The target is bL21, a protein of the large subunit of the bacterial ribosome. The site lies mostly across its β-strands and takes in a short loop, giving a surface on which aliphatic side chains sit among several acidic groups and a lysine.

Target sequence: MKAIIGISGRQFHVQDGDIIEIFRVNHKKGEQFSIQDISAIEKDGVLIVDKASLKNYSVLVEVVDEKKGEKIHVFKKKKKTGYHRKIGHRDYISVIKIIGIQTTDATS

The binder is a 114-residue nanobody, which starts as: QVQLQESGGGLVQAGGSLRLSCAASGSGSSINAMGWYRQAPGKQREFVAISSKIPPVNAGSVKGRFTISRDNAKNTVYLQMNSLEPEDTAVYYCNVVGRASEYWGQGTQVTVSA

Computed backbone of the complex, before any changes:
Amino acid sequence: MKAIIGISGRQFHVQDGDIIEIFRVNHKKGEQFSIQDISAIEKDGVLIVDKASLKNYSVLVEVVDEKKGEKIHVFKKKKKTGYHRKIGHRDYISVIKIIGIQTTDATS
Amino acid sequence: QVQLQESGGGLVQAGGSLRLSCAASGSGSSINAMGWYRQAPGKQREFVAISSKIPPVNAGSVKGRFTISRDNAKNTVYLQMNSLEPEDTAVYYCNVVGRASEYWGQGTQVTVSA
């Protein structure tokens, strides 16, 4: 079973056991949480995109590590004044393990 | 479902090396990822390394010292631990991610003496 999930305005095509890197989330290293923002589920070769069916799914994930992002934006910011006053520099990356695509119907 | 057998733990002096093994067995489960976590006394269980897709991913705290490898034909994952430090002392757990499920071994003790 595979899913297309949305996190921080980006989409990821994932399955159980995948590792993805995203900008830091508001979850601690070692913390598990569920992703409800699902655009599609692929189950046994069948694509599920119906919103009523998709709300029965969630993707359980774990933050397994955190690391620093690339420094390229910091260098360019020094040359441009006034682009953003509230600089959301995304120095930090959350490393996410996909534990499982879960359903509310546990009989499956 | 999936049964996990860890081995390779023990007592070693600081600077030494150990190699952990974990064999997965059981009926019917697809295994997508195999990896290692550890739990030191008084701490929460923490991620060490996982092999799912190439390349493997290691926690920053062990990067450069630990190497994970996997023999898919035997459903076995290995953790080569080099340059061990007393802070690496913990129970090491095998972790397997299969079809919508996560499985854990019983743990193997690693003790690093100063």

All structures here are computer models, and every effect on binding is a prediction drawn from them, with nothing measured. Residues are numbered sequentially along each chain, without an antibody numbering scheme.

In the starting model, the nanobody's Tyr37, Ile50, Asn95, Val97 and Glu102 gather around target Lys97. Binder Asn32, Ala33, Val97 and Ala100 meet the target's Asp16–Gly17 segment, while Ile50 and Val57 of CDR2 cover target Ile19. From the framework, Phe47 rests on target Val64 and the Gly60 backbone hydrogen-bonds to target Asp65. Each candidate is built on the running best and compared with it.

The first candidate, Ala33→Trp/Gly98→Ser/Ala100→Val, is expected to hurt binding badly, and the model cannot place it reliably on the target. Ala33 of CDR1 normally lies against target Gly17, while in CDR3 Gly98 grazes target Asp16 and the Ala100 backbone bonds to target Asp16 and Gln102. An indole may not fit where a methyl meets the target's main chain, though any of the substitutions could contribute.

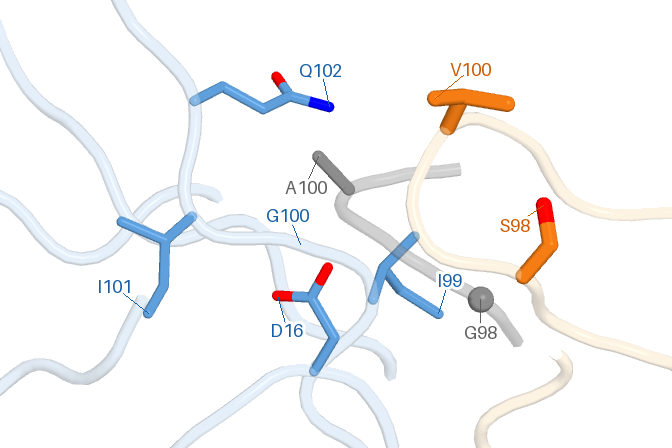
Binder Ala100→Val and Gly98→Ser, with old side chains in gray and new ones in orange, beside target Asp16 and Ile99 through Gln102 in blue. Dashes in these pictures mark polar contacts in a single prediction; the discussion ignores those that don't recur across predictions.

With Ser52→Thr alone, the nanobody is far less likely to bind, by the model. This CDR2 serine only brushes target Gly17, yet adding a methyl group leaves no dependable binding geometry. So light a contact does not explain so large a loss.

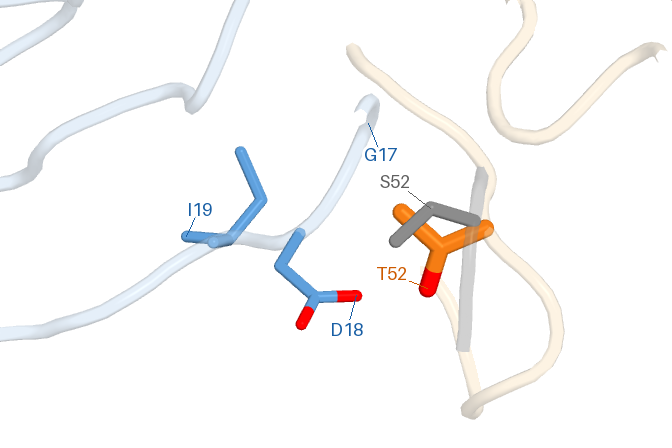
Ser52→Thr, overlaid on the earlier design's pose, near target Gly17, Asp18 and Ile19.

Val97→Ile, in CDR3, is expected to hurt. Isoleucine lies against the same target residues as valine: Asp16, Gly17, Lys97 and Ile99. Further along the loop, binder Arg99 gains a salt bridge to target Asp44, but the Ala100 backbone loses its hydrogen bond to target Gln102. The extra carbon may nudge CDR3 out of an already snug seat.

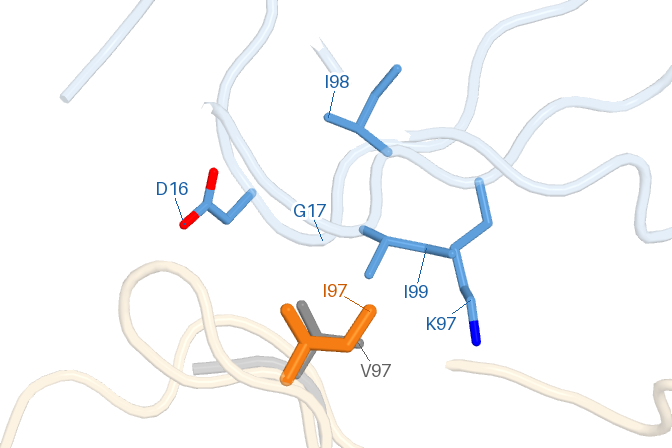
Binder Val97→Ile among target Asp16, Gly17, Lys97 and Ile99.

The model makes Val97→Ala/Gly98→Lys/Glu102→Ile much less likely to bind and offers no convincing complex. Alanine would give up much of the valine's packing, and isoleucine cannot replace the salt bridge from Glu102 to target Lys97. Either loss could matter, as could putting a long cation in place of Gly98.

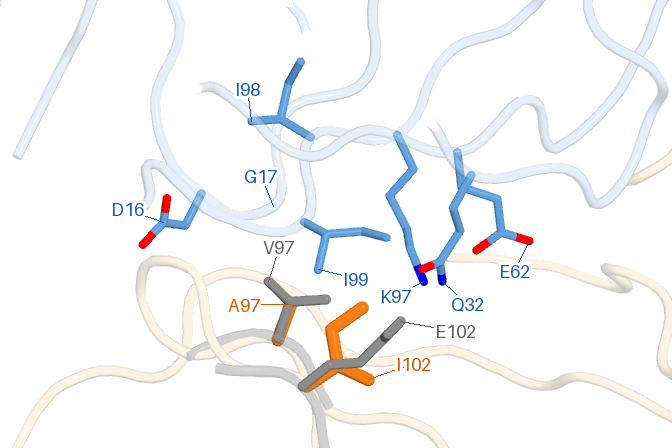
Glu102→Ile and Val97→Ala, superimposed on the earlier pose, with target Asp16, Glu62, Lys97 and Ile99.

Asn32→His/Ser52→Thr/Asn95→Gly is expected to hurt severely, and no trustworthy arrangement emerges. In the running best, Asn32 hydrogen-bonds to the backbone of target Asp16, and Asn95 to target Lys97. Removing those amides could be costly, but Thr52 alone already does great harm in this background, so their share is unknown.

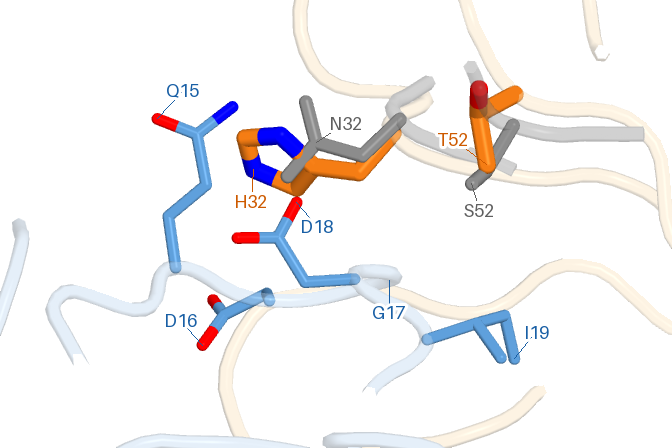
Asn32→His and Ser52→Thr, set on the earlier pose, alongside target Gln15 through Ile19.

Ile54→Lys is expected to help, and this candidate becomes the running best. The CDR2 isoleucine has no lasting contact with the target, whereas lysine forms a salt bridge with target Asp18. As the only substitution it earns the credit, probably because its long, flexible side chain brings a positive charge to an acid within reach.

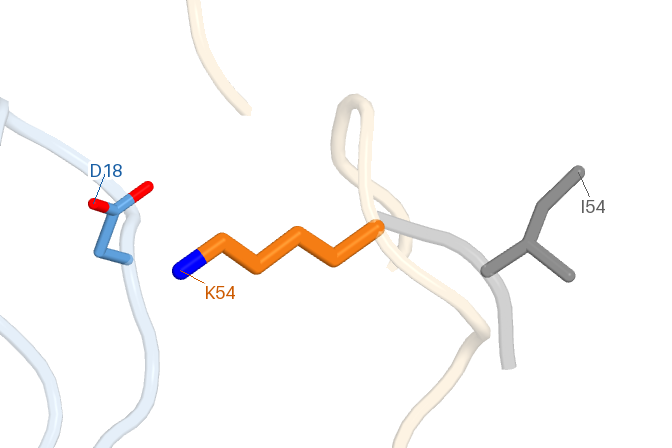
Binder Ile54→Lys next to target Asp18.

On the Lys54 background, Ala33→Gln/Gly98→Asn makes binding far less likely, by the model, which finds no settled orientation. Both substitutions enlarge small residues, Ala33 against target Gly17 and Gly98 at the edge of target Asp16 and Ile99. Crowding at position 33 is again plausible, though it is not tested separately.

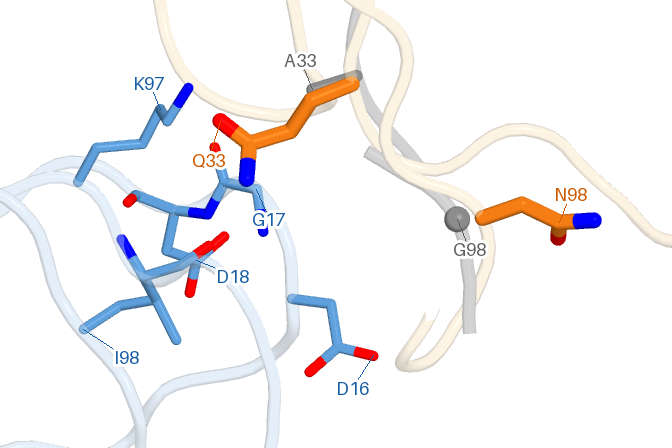
Ala33→Gln and Gly98→Asn, overlaid on the earlier pose, near target Asp16, Gly17, Asp18 and Lys97.

The combination Asn32→Arg/Val57→Ile/Glu102→Asp is expected to hurt. Ile57 still covers target Ile19, and Asp102 keeps the salt bridge to target Lys97, the contact with Ile99 and the uneasy closeness to acidic Glu62. The visible difference is that Arg32 leans on target Asp16 without the asparagine's hydrogen bond to its backbone. That loss is a reasonable suspect, although the conservative substitutions are not cleared.

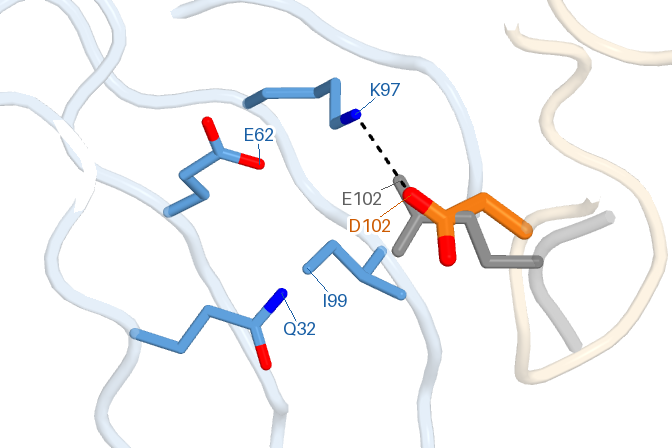
Binder Glu102→Asp with target Gln32, Glu62, Lys97 and Ile99.

A candidate carrying Ala33→Glu/Val97→Ile/Ser101→Glu is much less likely to bind, according to the model, and cannot be positioned with confidence. Ile97 is unfavorable in the starting design, and Ser101 only skims target Ile99. Glutamate at 33 would bring bulk to target Gly17 and negative charge between its neighbors Asp16 and Asp18, which may compound the damage.

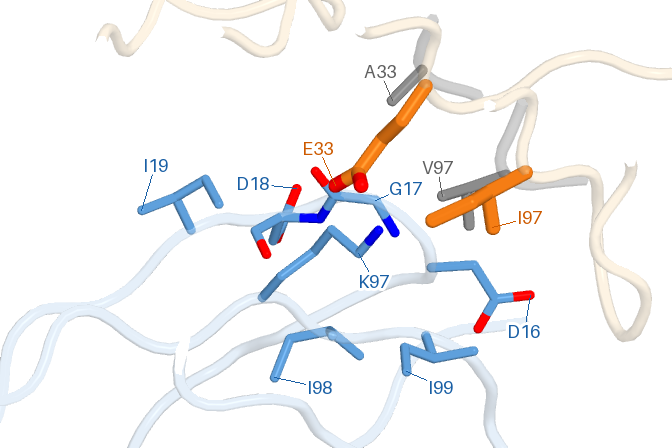
Val97→Ile and Ala33→Glu, placed on the earlier pose, facing target Asp16 through Ile19 and Lys97 through Ile99.

Val57→Glu/Gly98→Arg/Ser101→Lys is expected to hurt a great deal. With no reliable complex, only the old contacts offer clues. Val57 sits on target Ile19, a greasy partner poorly suited to a carboxylate, and the CDR3 substitutions put long cations where small residues lightly touch target Ile99.

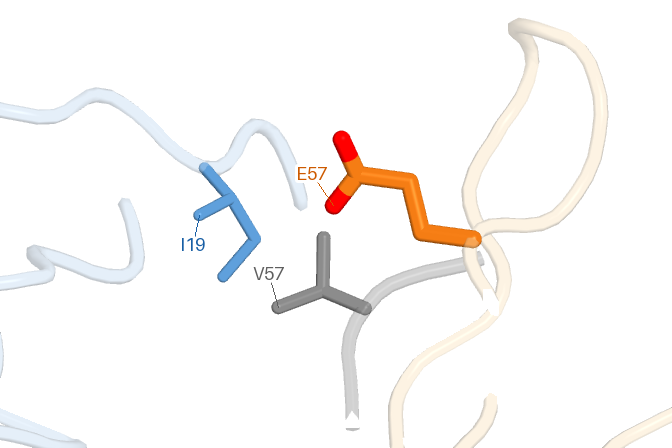
Val57→Glu, superimposed on the earlier pose, beside target Ile19.

Binding becomes far less likely, by the model, with Val97→Asn/Ser101→Arg/Glu102→Arg, and no clear docking geometry survives. Asparagine makes the valine's packing surface polar, while Arg102 replaces the acidic partner of target Lys97 with a like charge. The adjacent Arg101 could add to that repulsion.

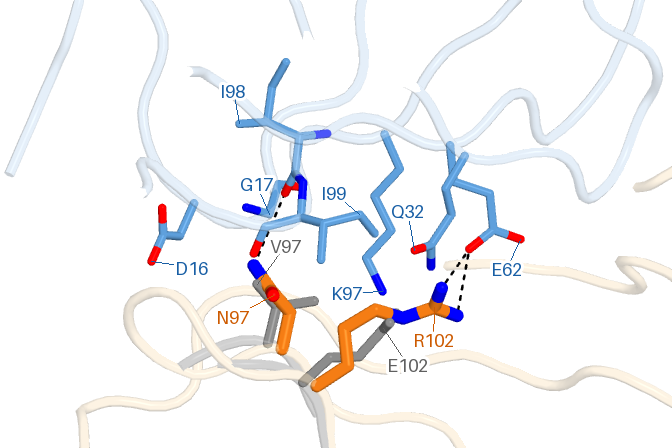
Binder Val97→Asn and Glu102→Arg with target Asp16, Gly17, Glu62, Lys97 and Ile99.

Ser30→Glu/Pro55→Arg/Ala100→Ser is expected to help, and all three substitutions pass into the running best. Ser100 keeps the backbone bond to target Asp16, settles against target Gly100 and hydrogen-bonds to the backbone of Ile101, a job well suited to a small hydroxyl side chain. Binder Arg99 also picks up a salt bridge to target Asp44. Position 30 stays out of steady contact, and Arg55 just reaches target Glu21, where proline had no regular partner. The contacts point to the serine, but its contribution is not isolated.

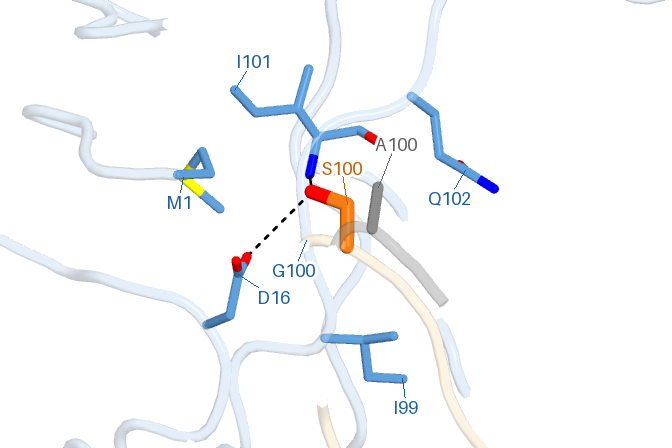
Binder Ala100→Ser beside target Asp16, Gly100, Ile101 and Gln102.

Adding Ser52→Thr/Gly98→Val makes the nanobody more likely to bind, by the model, and both are carried forward. Their own contacts are faint: Thr52 brushes target Ile19 as well as Gly17, and Val98, like the glycine, grazes target Asp16. Around them, binder Asn32 recovers its hydrogen bond to the Asp16 backbone, and the backbones of Arg99 and Ser100 gain bonds to target Asp16 and Gln102, respectively. Arg99 gives up its bridge to target Asp44, and Lys54 loses its packing against target Asp18 while keeping the charge pair.

Thr52 is very damaging alone in the starting design, so its effect appears to depend on context. Valine may restrict CDR3 to a useful shape, or the intervening substitutions may accommodate the threonine; these candidates cannot separate the possibilities.

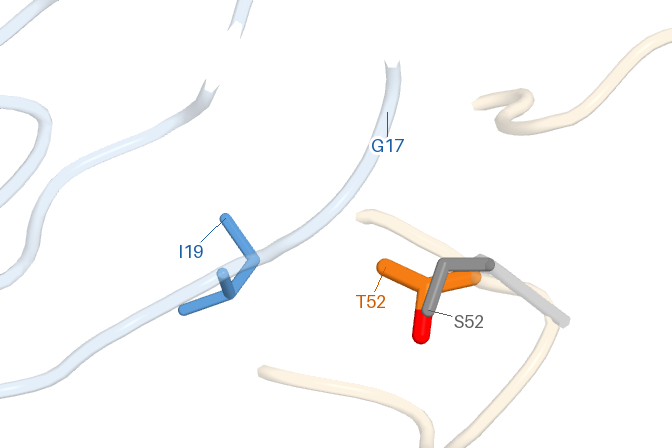
Binder Ser52→Thr near target Gly17 and Ile19.

In CDR2, Lys53→Gly/Arg55→Ala is expected to hurt heavily, leaving no credible bound arrangement. Lys53 makes only glancing contact with target Gln15, and Arg55 with target Ile19 and Glu21, which hardly accounts for the drop. Losing positive charge near an acidic surface, or loosening the loop with glycine, might be responsible.

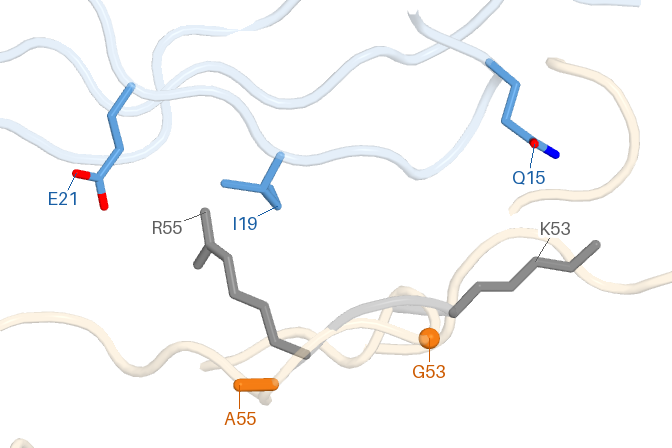
Arg55→Ala and Lys53→Gly, overlaid on the earlier pose, with target Gln15, Ile19 and Glu21.

Lys54→Tyr is expected to make little difference, so the running best keeps lysine. Tyrosine trades the salt bridge to target Asp18 for light contact with Gln15 and Asp18. The bridge thus seems dispensable in this background, and lysine's earlier advantage over isoleucine may involve more than charge.

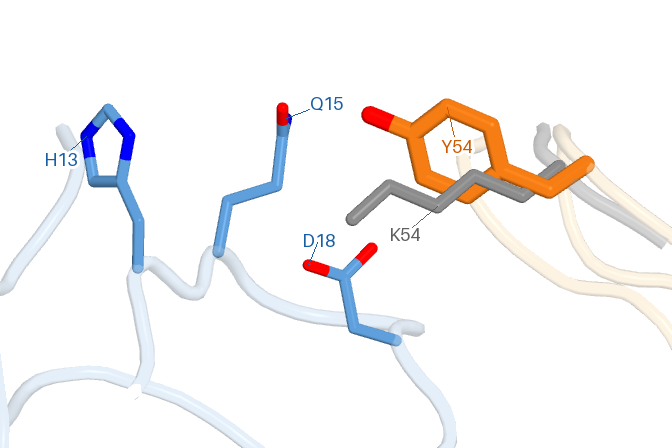
Binder Lys54→Tyr alongside target His13, Gln15 and Asp18.

The model finds Ile50→Phe about as likely to bind as the running best, and it is not adopted. Phenylalanine lies on target Ile19 and Lys97 just as isoleucine does, and binder Phe47 and Thr52 now press on Ile19 too. This patch apparently accepts a larger hydrophobe without any predicted reward for the extra packing.

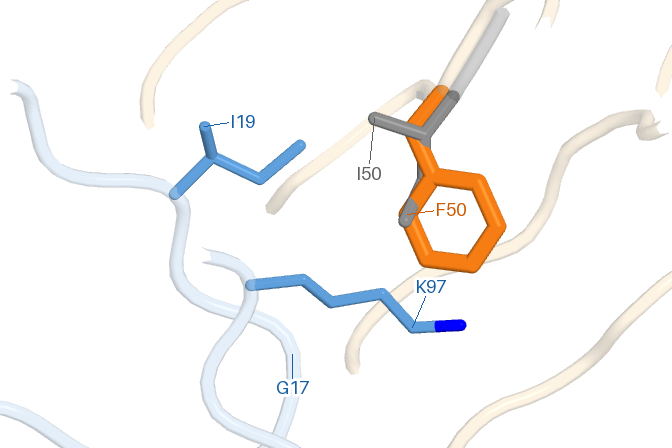
Binder Ile50→Phe with target Gly17, Ile19 and Lys97.

Arg55→Lys/Val57→Lys/Ser100→Asp is expected to hurt sharply, and its placement on the target is uncertain. Position 55 keeps its charge, but Lys57 puts a charged residue at the hydrophobic contact with target Ile19. Asp100 exchanges a hydroxyl for a carboxylate close to target Asp16, which could both repel that acid and forfeit the bond to the Ile101 backbone.

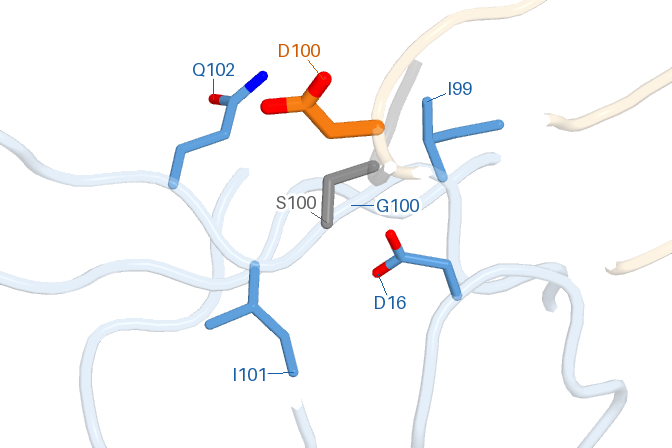
Binder Ser100→Asp near target Asp16, Gly100, Ile101 and Gln102.

With Lys53→Gln/Asn95→Glu, the candidate is less likely to bind, by the model. Gln53 skims target Gln15 as the lysine does, and Glu95 turns a hydrogen bond with target Lys97 into a salt bridge. That lysine already pairs with binder Glu102, so another carboxylate may cost more in desolvation and repulsion than it returns. The charge lost at 53 could matter as well.

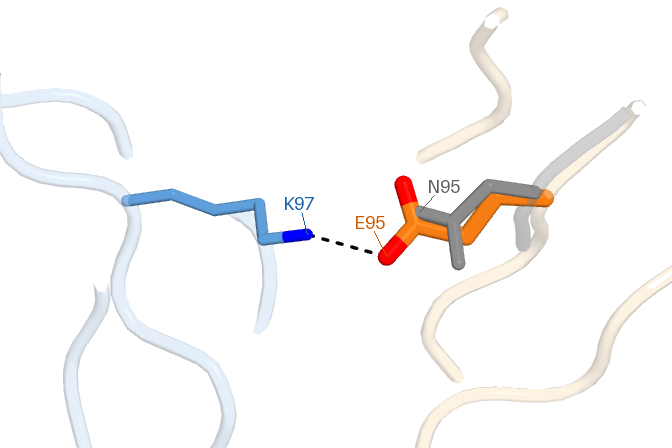
Binder Asn95→Glu facing target Lys97.

The best design overall carries Ser30→Glu/Ser52→Thr/Ile54→Lys/Pro55→Arg/Gly98→Val/Ala100→Ser. By the model, it is far more likely to bind than the starting nanobody, and its interface is predicted with confidence.

Its sequence is: QVQLQESGGGLVQAGGSLRLSCAASGSGSEINAMGWYRQAPGKQREFVAISTKKRPVNAGSVKGRFTISRDNAKNTVYLQMNSLEPEDTAVYYCNVVVRSSEYWGQGTQVTVSA

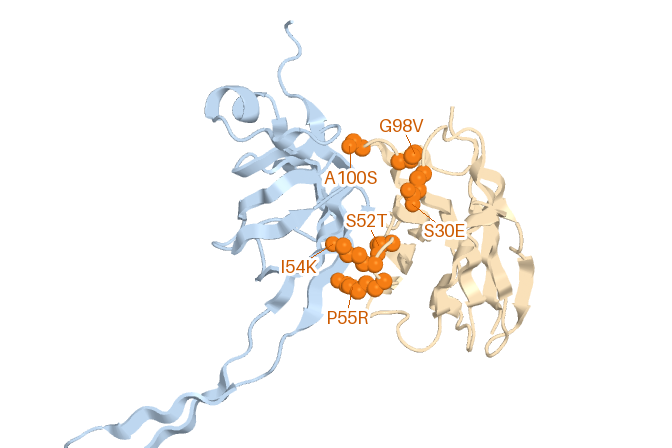
The whole final complex, with the target in pale blue, the binder in pale orange and the side chains that differ from the start as orange spheres.

For this target, the predictions favor a binder that holds Asp16 and the Ile101–Gln102 segment with hydrogen bonds. Asn32, the CDR3 backbone at 99 and 100, and a small hydroxyl side chain at 100 provide them, with Ala33 and Val97 fitting closely against target Gly17. Around target Lys97, the favored arrangement is neutral hydrogen-bonding partners at binder 37 and 95 and an acid at 102. Target Ile19 is best met by hydrophobes, with isoleucine or phenylalanine at 50 and valine at 57. Lysine or tyrosine serves at 54, and basic residues at 53 and 55 are worth keeping near the target's acids. The framework contacts from Tyr37, Phe47 and Gly60 persist but are never varied.

The predictions argue against enlarging Val97 and against assuming that Thr52 will transfer without the substitutions that accompany it. More tentatively, since the evidence comes from combined substitutions, they disfavor bulk at binder position 33, charge at 57, an acid at 95 or 100, a smaller or polar residue at 97, and loss of either Asn32 or the negative charge at 102.